# Substitutions in a minibinder against PatD

The target is the heterocyst frequency control protein PatD from an unclassified Limnothrix.

Target sequence: MQSPDSISENASNSEKAALGSLEPADNGSLSDQGYEKLRLTLECFELRLQAATQPPADLNEVLADLRVAVTGLAEGSGLEQSLQVEIYKQLRLLETDWAFLRMARQPATFAQRRSTMQERLKLLQSYCAHGQTLAAGEGAIAPD

Starting binder sequence: MNKREELKKMMKEQRKKTAKELKKYEEELEKFIKSNSDEKKIREIYEVLKELFELIYFLKKFSN

Predicted starting complex, target first:
């Protein structure tokens, strides 16, 4: 919940093995599964929201799953860490959108808020795809 | 420009947009407060906006 950027002190608190050891076999596989879980959860959210004309009751549970997926990402470093902070900020804005959606009393207001949430989900999907690329250690990104 | 630089640029532009969105959300919350809307939902939104303002403030301090 707190800002991830200020957490670097906690990561080094009692740990001798700095995250600089990127060559261990856990580099792409574990991080890929974290972002894949996030991607699938975002898809679920998108589907539940797509045809909604009233706040879907089960969206609270999907949003909680999103929060777990975001906060459960293996902490990255450098650019990936910056991206993870941006993902967290967008999650918090999505939670705010959801609260506003539940307060919408007119169909036009509901539809406008739903559209804002859909755009944010698209952004989150894009961030998730970039996260998967960064976690895979593809620093020399192969364009083809 | 490679994918890493594209992402950096995208995030930089998005940070500007997010700051503007947050100000708009604050204004929307004030309208709900004046309309005497659901106090519990208003409180929930207020706490999230407070956290986001603090987080954005931290990032601006470090990203310069």
């Amino acid at each position: 919940m707190q800002s991830p950027d200020s957490i670097s002190e906690n990561a080094s608190n009692s740990e001798k093995a700095a995250l600089g050891s990127l060559e261990p076999a856990d580099n792409g596989s574990l991080s890929d599964q974290g972002y894949e879980k996030l991607r699938l959860t975002l898809e679920c959210f998108e589907l539940r929201l797509q045809a909604a004309t009233q706040p879907p009751a089960d969206l609270n549970e999907v949003l909680a799953d999103l929060r777990v997926a975001v906060t459960g990402l293996a902490e990255g470093s450098g650019l990936e860490q910056s991206l993870q902070v941006e993902i967290y900020k967008q999650l918090r804005l999505l939670e705010t959108d959801w609260a506003f959606l539940r307060m919408a009393r007119q169909p036009a207001t509901f539809a406008q808020r739903r559209s804002t949430m859909q755009e944010r989900l698209k952004l989150l999907q894009s961030y998730c795809a970039h996260g998967q690329t960064l976690a895979a250690g593809e620093g020399a990104i192969a364009p083809d | 420009m490679n994918k890493r630089e594209e992402l950096k640029k995208m995030m930089k532009e998005q940070r500007k947009k997010t700051a503007k969105e947050l100000k708009k959300y604050e204004e929307e919350l004030e309208k709900f407060i004046k309309s005497n809307s659901d106090e519990k939902k208003i409180r929930e939104i207020y706490e999230v906006l407070k956290e986001l303002f603090e987080l954005i403030y931290f990032l601006k301090k470090f990203s310069n």

All structures and outcomes here are computational predictions, with nothing measured experimentally.

## 1. Met11→His + Phe32→Leu

On the binder's first helix, Met11 lies against PatD's Leu79, Ser82, Leu83, Glu86 and Tyr127, while Phe32 covers PatD's Phe100 and Met103. The mutant is predicted to bind more weakly, so the starting design remains the current lead. His11 loses target Leu79 and Tyr127, Leu32 loses Phe100, and binder Arg15 loses its salt bridge to Glu86. Thinner hydrophobic packing at either site could be responsible.

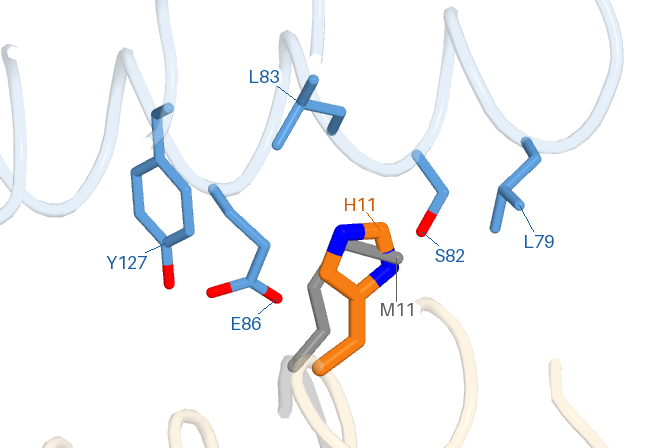
Met11→His, with the old side chain gray, the new one orange, and target Leu79, Ser82, Leu83, Glu86 and Tyr127 blue. Dashes in these pictures mark polar contacts in a single prediction; the discussion ignores those that don't recur across predictions.

## 2. Arg4→Trp + Glu51→Met

Binder Arg4 touches target Leu79 and Leu134; Glu51, on the second helix, hydrogen-bonds to target Tyr88 and pairs with Arg92. Predicted binding is about the same, and neither substitution is kept. The binder shifts, with Trp4 also reaching target Thr133 and Glu138, and Met51 touching Glu95. New packing may offset the lost polar bonds.

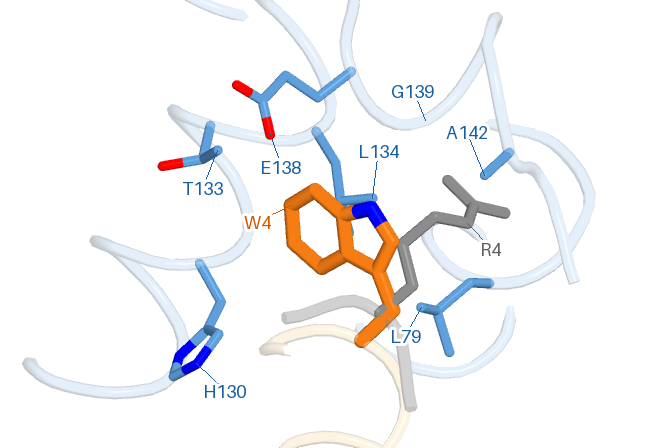
Arg4→Trp beside target Leu79, Thr133, Leu134 and Glu138.

## 3. Lys41→Ile + Ile56→Asn

On the binder's second helix, Lys41 rests against target Arg102 and Met103, and Ile56 grazes target Lys89. This pair is predicted to stabilize the complex, and the mutant becomes the current lead. Ile41 sits on target Ala99 and Met103, Asn56 hydrogen-bonds to Lys89, and binder Ile45 gains target Thr96. Both new side chains seem better matched to their partners in polarity, though their contributions cannot be separated.

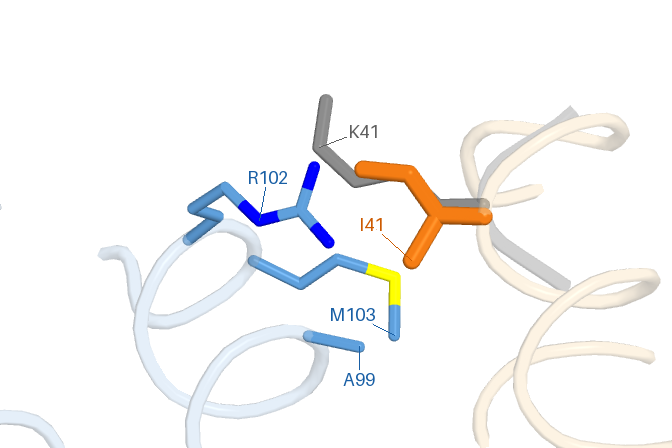
Lys41→Ile beside target Ala99, Arg102 and Met103.

## 4. Arg15→Asn + Asp38→Met

Binder Arg15 forms a salt bridge with target Glu86, whereas Asp38, in the binder's loop, has no lasting partner. Predicted binding is much weaker, and the pair is dropped. Met38 reaches target Met103, but the short, neutral Asn15 only brushes Lys89. The broken salt bridge is a likely cause, although replacing the loop aspartate may also cost something.

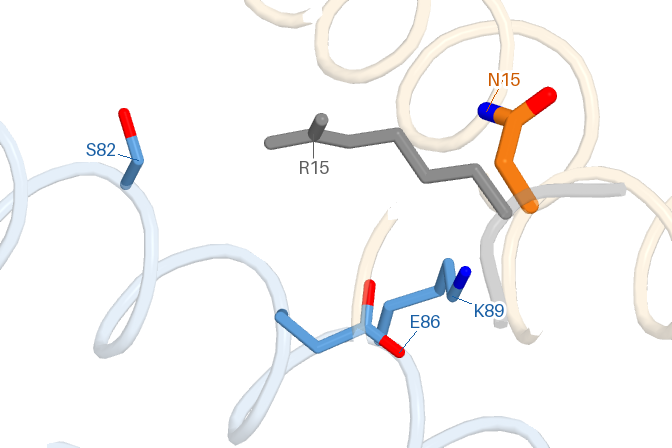
Arg15→Asn near target Ser82, Glu86 and Lys89.

## 5. Leu22→Ala + Glu28→Gln

In the first helix, Leu22 just reaches target Leu93, and Glu28 lies on target Phe100 while pairing with Arg113. By the score, the mutant is inferior to the current lead. Gln28 keeps the packing without the salt bridge, and Ala22 leaves the interface. The lost charge may matter, but so may the leucine, which could support the binder's own fold.

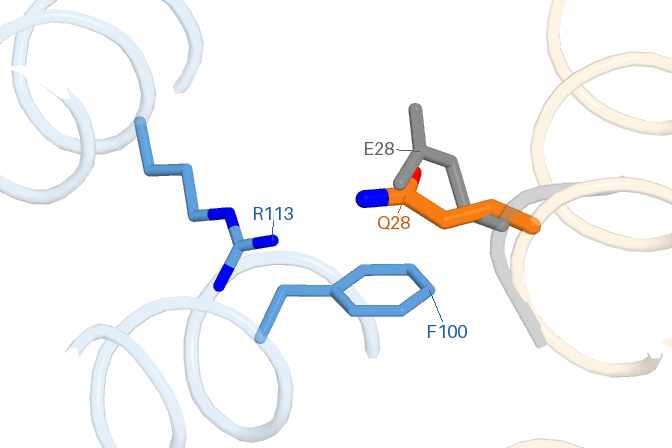
Glu28→Gln with target Phe100 and Arg113.

## 6. Tyr25→Gln + Leu55→Ala

Binder Tyr25 nestles among target Leu93, Thr96 and Phe100 and hydrogen-bonds to Asp97 and Arg120; Leu55 meets target Tyr88 and Lys89. The predicted stability of the complex hardly changes, and the current lead stays. Gln25 hydrogen-bonds to Thr96 and still touches Phe100, while Ala55 makes no regular contact. The contacts do not explain why so much loss is tolerated.

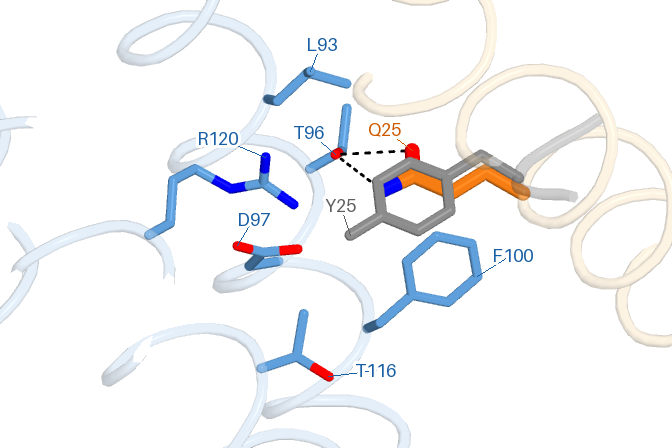
Tyr25→Gln among target Leu93, Thr96, Asp97, Phe100 and Arg120.

## 7. Ile45→Phe + Leu55→Met

Binder Ile45 fits against target Thr96, Ala99 and Phe100, and Leu55 against target Tyr88 and Lys89. Together the substitutions are predicted to destabilize the complex and are discarded. Met55 keeps the same partners, but Phe45 retains only Phe100, and binder Ile41 loses Ala99. The ring is probably too bulky for this spot.

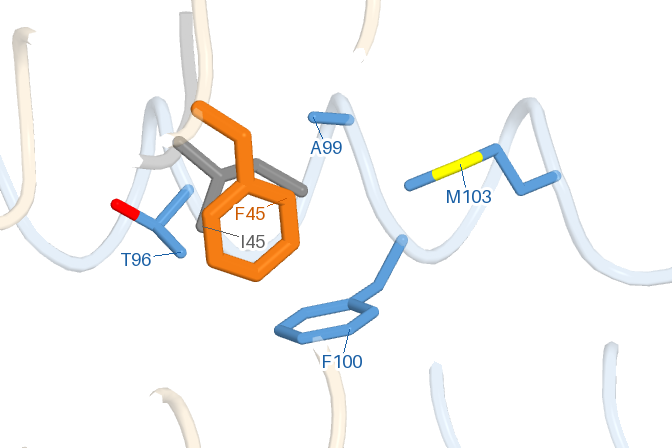
Ile45→Phe beside target Thr96, Ala99, Phe100 and Met103.

## 8. Leu7→Tyr + Leu29→Tyr

Binder Leu7 contacts target Leu79, Leu83 and His130, while Leu29 skims target Phe100. The mutant is roughly level with the current lead by the score and is not adopted. Tyr7 lies against target His130 and Leu134, and Tyr29 finds no steady partner. Binder Met10 and Met11 lose target Tyr127, perhaps balanced by new hydrogen bonds from binder Gln14 and Thr18.

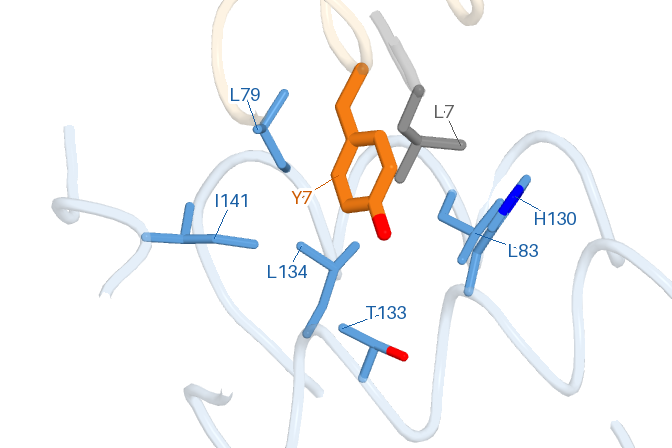
Leu7→Tyr near target Leu79, Leu83, His130 and Leu134.

## 9. Glu21→Lys + Phe32→Met

Binder Glu21 pairs with target Arg120, and Phe32 covers target Phe100 and Met103. Predicted binding is essentially unchanged, so the current lead stands. Met32 preserves both contacts, a plausible hydrophobic stand-in. Lys21 puts a positive charge beside Arg120, which also loses its hydrogen bond to binder Tyr25, suggesting that these polar links contribute little.

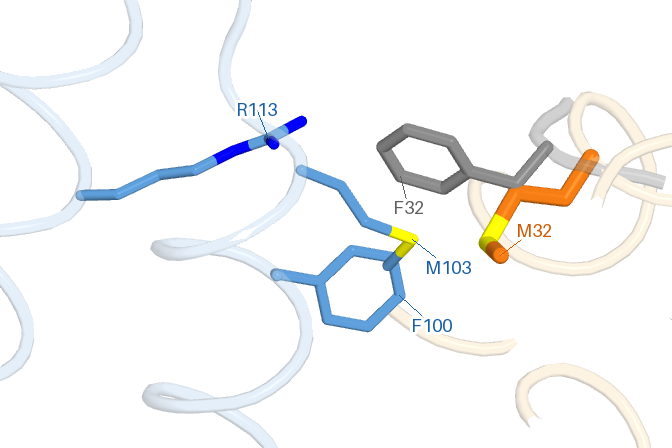
Phe32→Met with target Phe100, Met103 and Arg113.

## 10. Met10→Leu + Val48→Leu

Met10, on the first helix, touches target Tyr127; Val48, on the second, touches target Arg92. The mutant is predicted to bind more tightly and takes over as the current lead. Leu10 adds target Leu123, and Leu48 settles on target Glu95 and Thr96. Either leucine may fill the interface better, and leucine also favors a helix more than valine does.

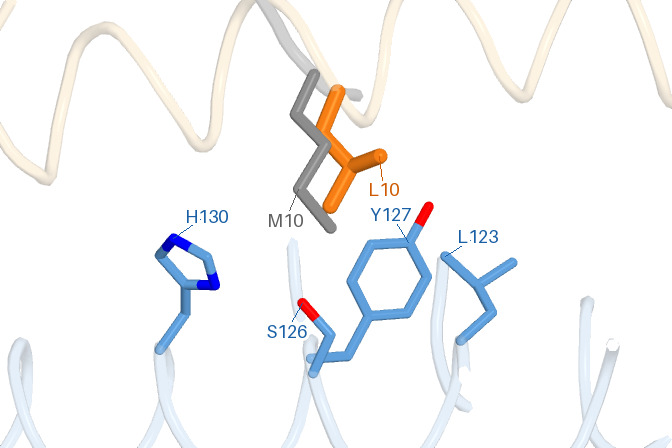
Met10→Leu beside target Leu123, Ser126, Tyr127 and His130.

## 11. Leu7→Val + Leu48→Glu

Binder Leu7 now contacts target Leu79, Leu83, Tyr127 and His130, while Leu48 rests on target Glu95 and Thr96. This pair is predicted to destabilize the complex severely and is rejected. The shorter Val7 loses Tyr127. Glu48 gains a salt bridge to target Arg92 but sits near the negative Glu95. Repulsion and lost nonpolar packing probably outweigh the new bridge.

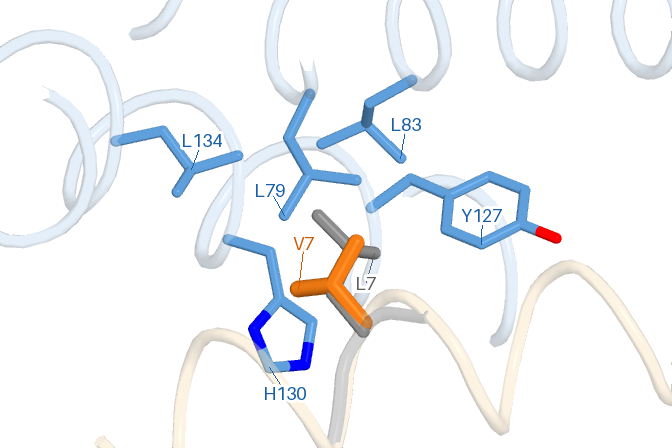
Leu7→Val among target Leu79, Leu83, Tyr127 and His130.

## 12. Arg4→Glu + Glu28→Ser

Binder Arg4 leans on target Leu79, and Glu28 engages target Phe100 and Arg113. The mutant is predicted to bind about as tightly as the current lead, which is retained. Glu4 touches target Leu79 and Leu134, while Ser28 keeps Phe100 without the salt bridge. That bridge therefore looks dispensable, which casts suspicion on Leu22→Ala in mutant 5.

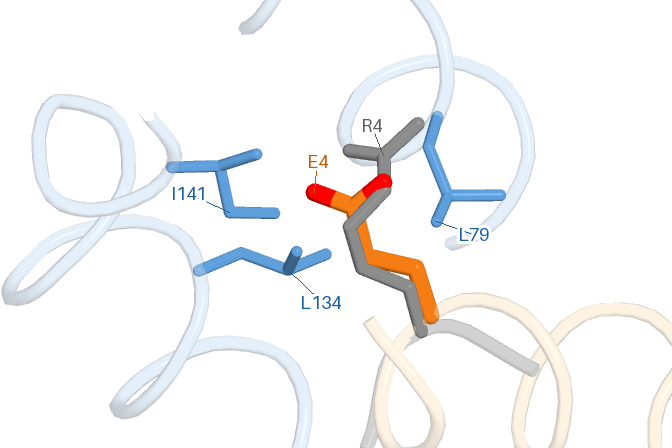
Arg4→Glu near target Leu79, Leu134 and Ile141.

## 13. Leu10→Asp + Ile45→Tyr

Binder Leu10 lies against target Leu123 and Tyr127, and Ile45 against target Ala99 and Phe100. The result is far inferior by the score, and neither substitution is kept. Asp10 trades its packing for a hydrogen bond to Tyr127. Tyr45 bonds to the Ala99 backbone and reaches target Met103, but loses Phe100, while binder Ile41 loses Ala99. Both a charge on a hydrophobic patch and crowding by the ring could contribute.

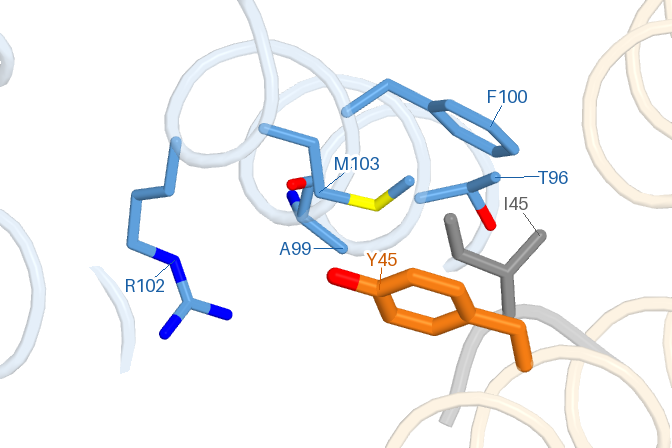
Ile45→Tyr with target Thr96, Ala99, Phe100, Arg102 and Met103.

## 14. Glu6→Tyr + Ile45→Tyr

Binder Glu6 only grazes target His130, while Ile45 again starts on target Ala99 and Phe100. Much weaker binding is predicted, leaving the current lead in place. Tyr6 lies against His130; Tyr45 repeats its backbone hydrogen bond and touches Ala99, Phe100 and Met103. Every aromatic tried at position 45 coincides with binder Ile41 losing Ala99, which suggests crowding, although none is tested alone.

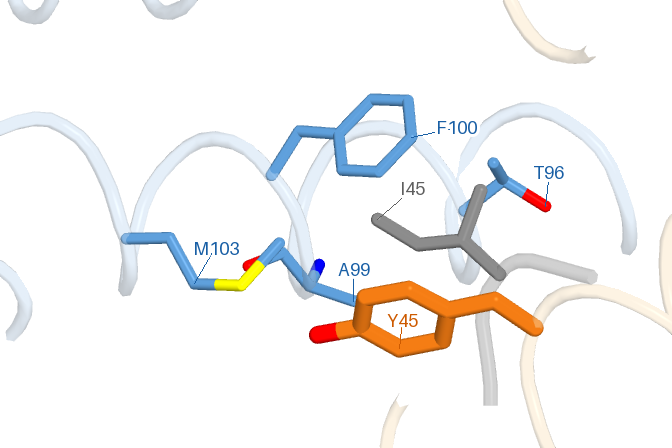
Ile45→Tyr beside target Thr96, Ala99, Phe100 and Met103.

## 15. Glu44→Val + Leu59→Ala

On the second helix, Glu44 forms a salt bridge with target Arg102, and Leu59 brushes target Val85. The complex is predicted to be about equally stable, and the pair is not carried forward. Val44 has no persistent partner, and Ala59 only skims target Glu86 and Lys89. This salt bridge, too, appears to add little.

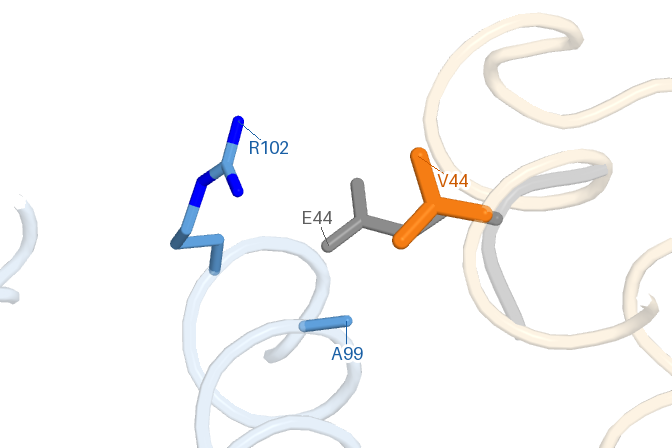
Glu44→Val near target Ala99 and Arg102.

## 16. Ile42→Thr + Leu52→Ile

Binder Ile42 makes no sustained contact with PatD, whereas Leu52 touches target Lys89, Arg92 and Leu93. The mutant is superior by the score, and both substitutions are kept. Thr42 stays out of the interface, and Ile52 retains Arg92 and Leu93 but releases Lys89, which now hydrogen-bonds to binder Thr18. Binder Phe58 and Leu59 gain target Val85 and Glu86, respectively, so the benefit may come indirectly from how the helices seat.

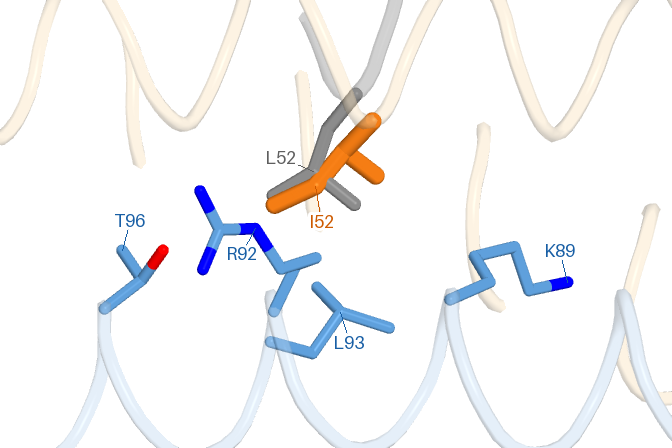
Leu52→Ile among target Lys89, Arg92, Leu93 and Thr96.

## The final design and what PatD wants

Mutant 16 is the best overall and is predicted to bind much more tightly than the start. It carries Met10→Leu + Lys41→Ile + Ile42→Thr + Val48→Leu + Leu52→Ile + Ile56→Asn.

Final binder sequence: MNKREELKKLMKEQRKKTAKELKKYEEELEKFIKSNSDEKITREIYELLKEIFELNYFLKKFSN

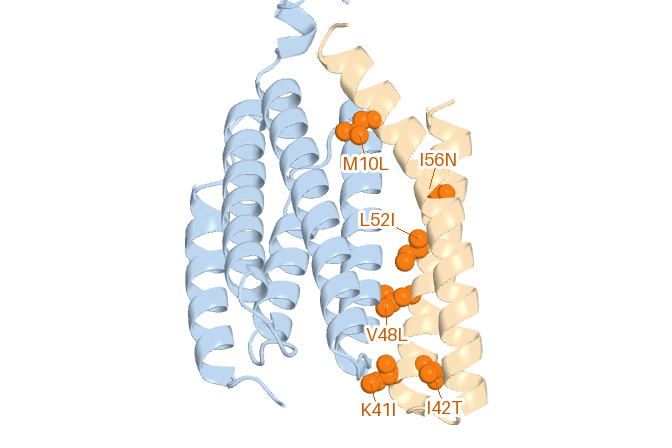
The final complex, with the target pale blue, the binder pale orange, and side chains that differ from the start as orange spheres.

The predictions favor two helices presenting mostly medium-sized hydrophobic side chains. Binder Leu7, Leu10 and Met11 cover the target patch of Leu79, Leu83, Leu123 and Tyr127. Binder Phe32, Ile41 and Ile45 cover target Ala99, Phe100 and Met103, while binder Leu48 and Ile52 follow the target helix from Arg92 to Thr96. The favored polar partners are binder Arg15 for target Glu86 and binder Asn56 for target Lys89. Salt bridges from binder positions 21, 28, 44 and 51 seem more negotiable, as does Tyr25 despite its broad contacts.

Because the substitutions come in pairs, these preferences remain inferences. The predictions argue against aromatic rings at binder position 45, acidic residues at 10 or 48, and a short neutral residue at 15. A new hydrogen bond or salt bridge appears to be poor compensation for disturbing well-fitted hydrophobic packing.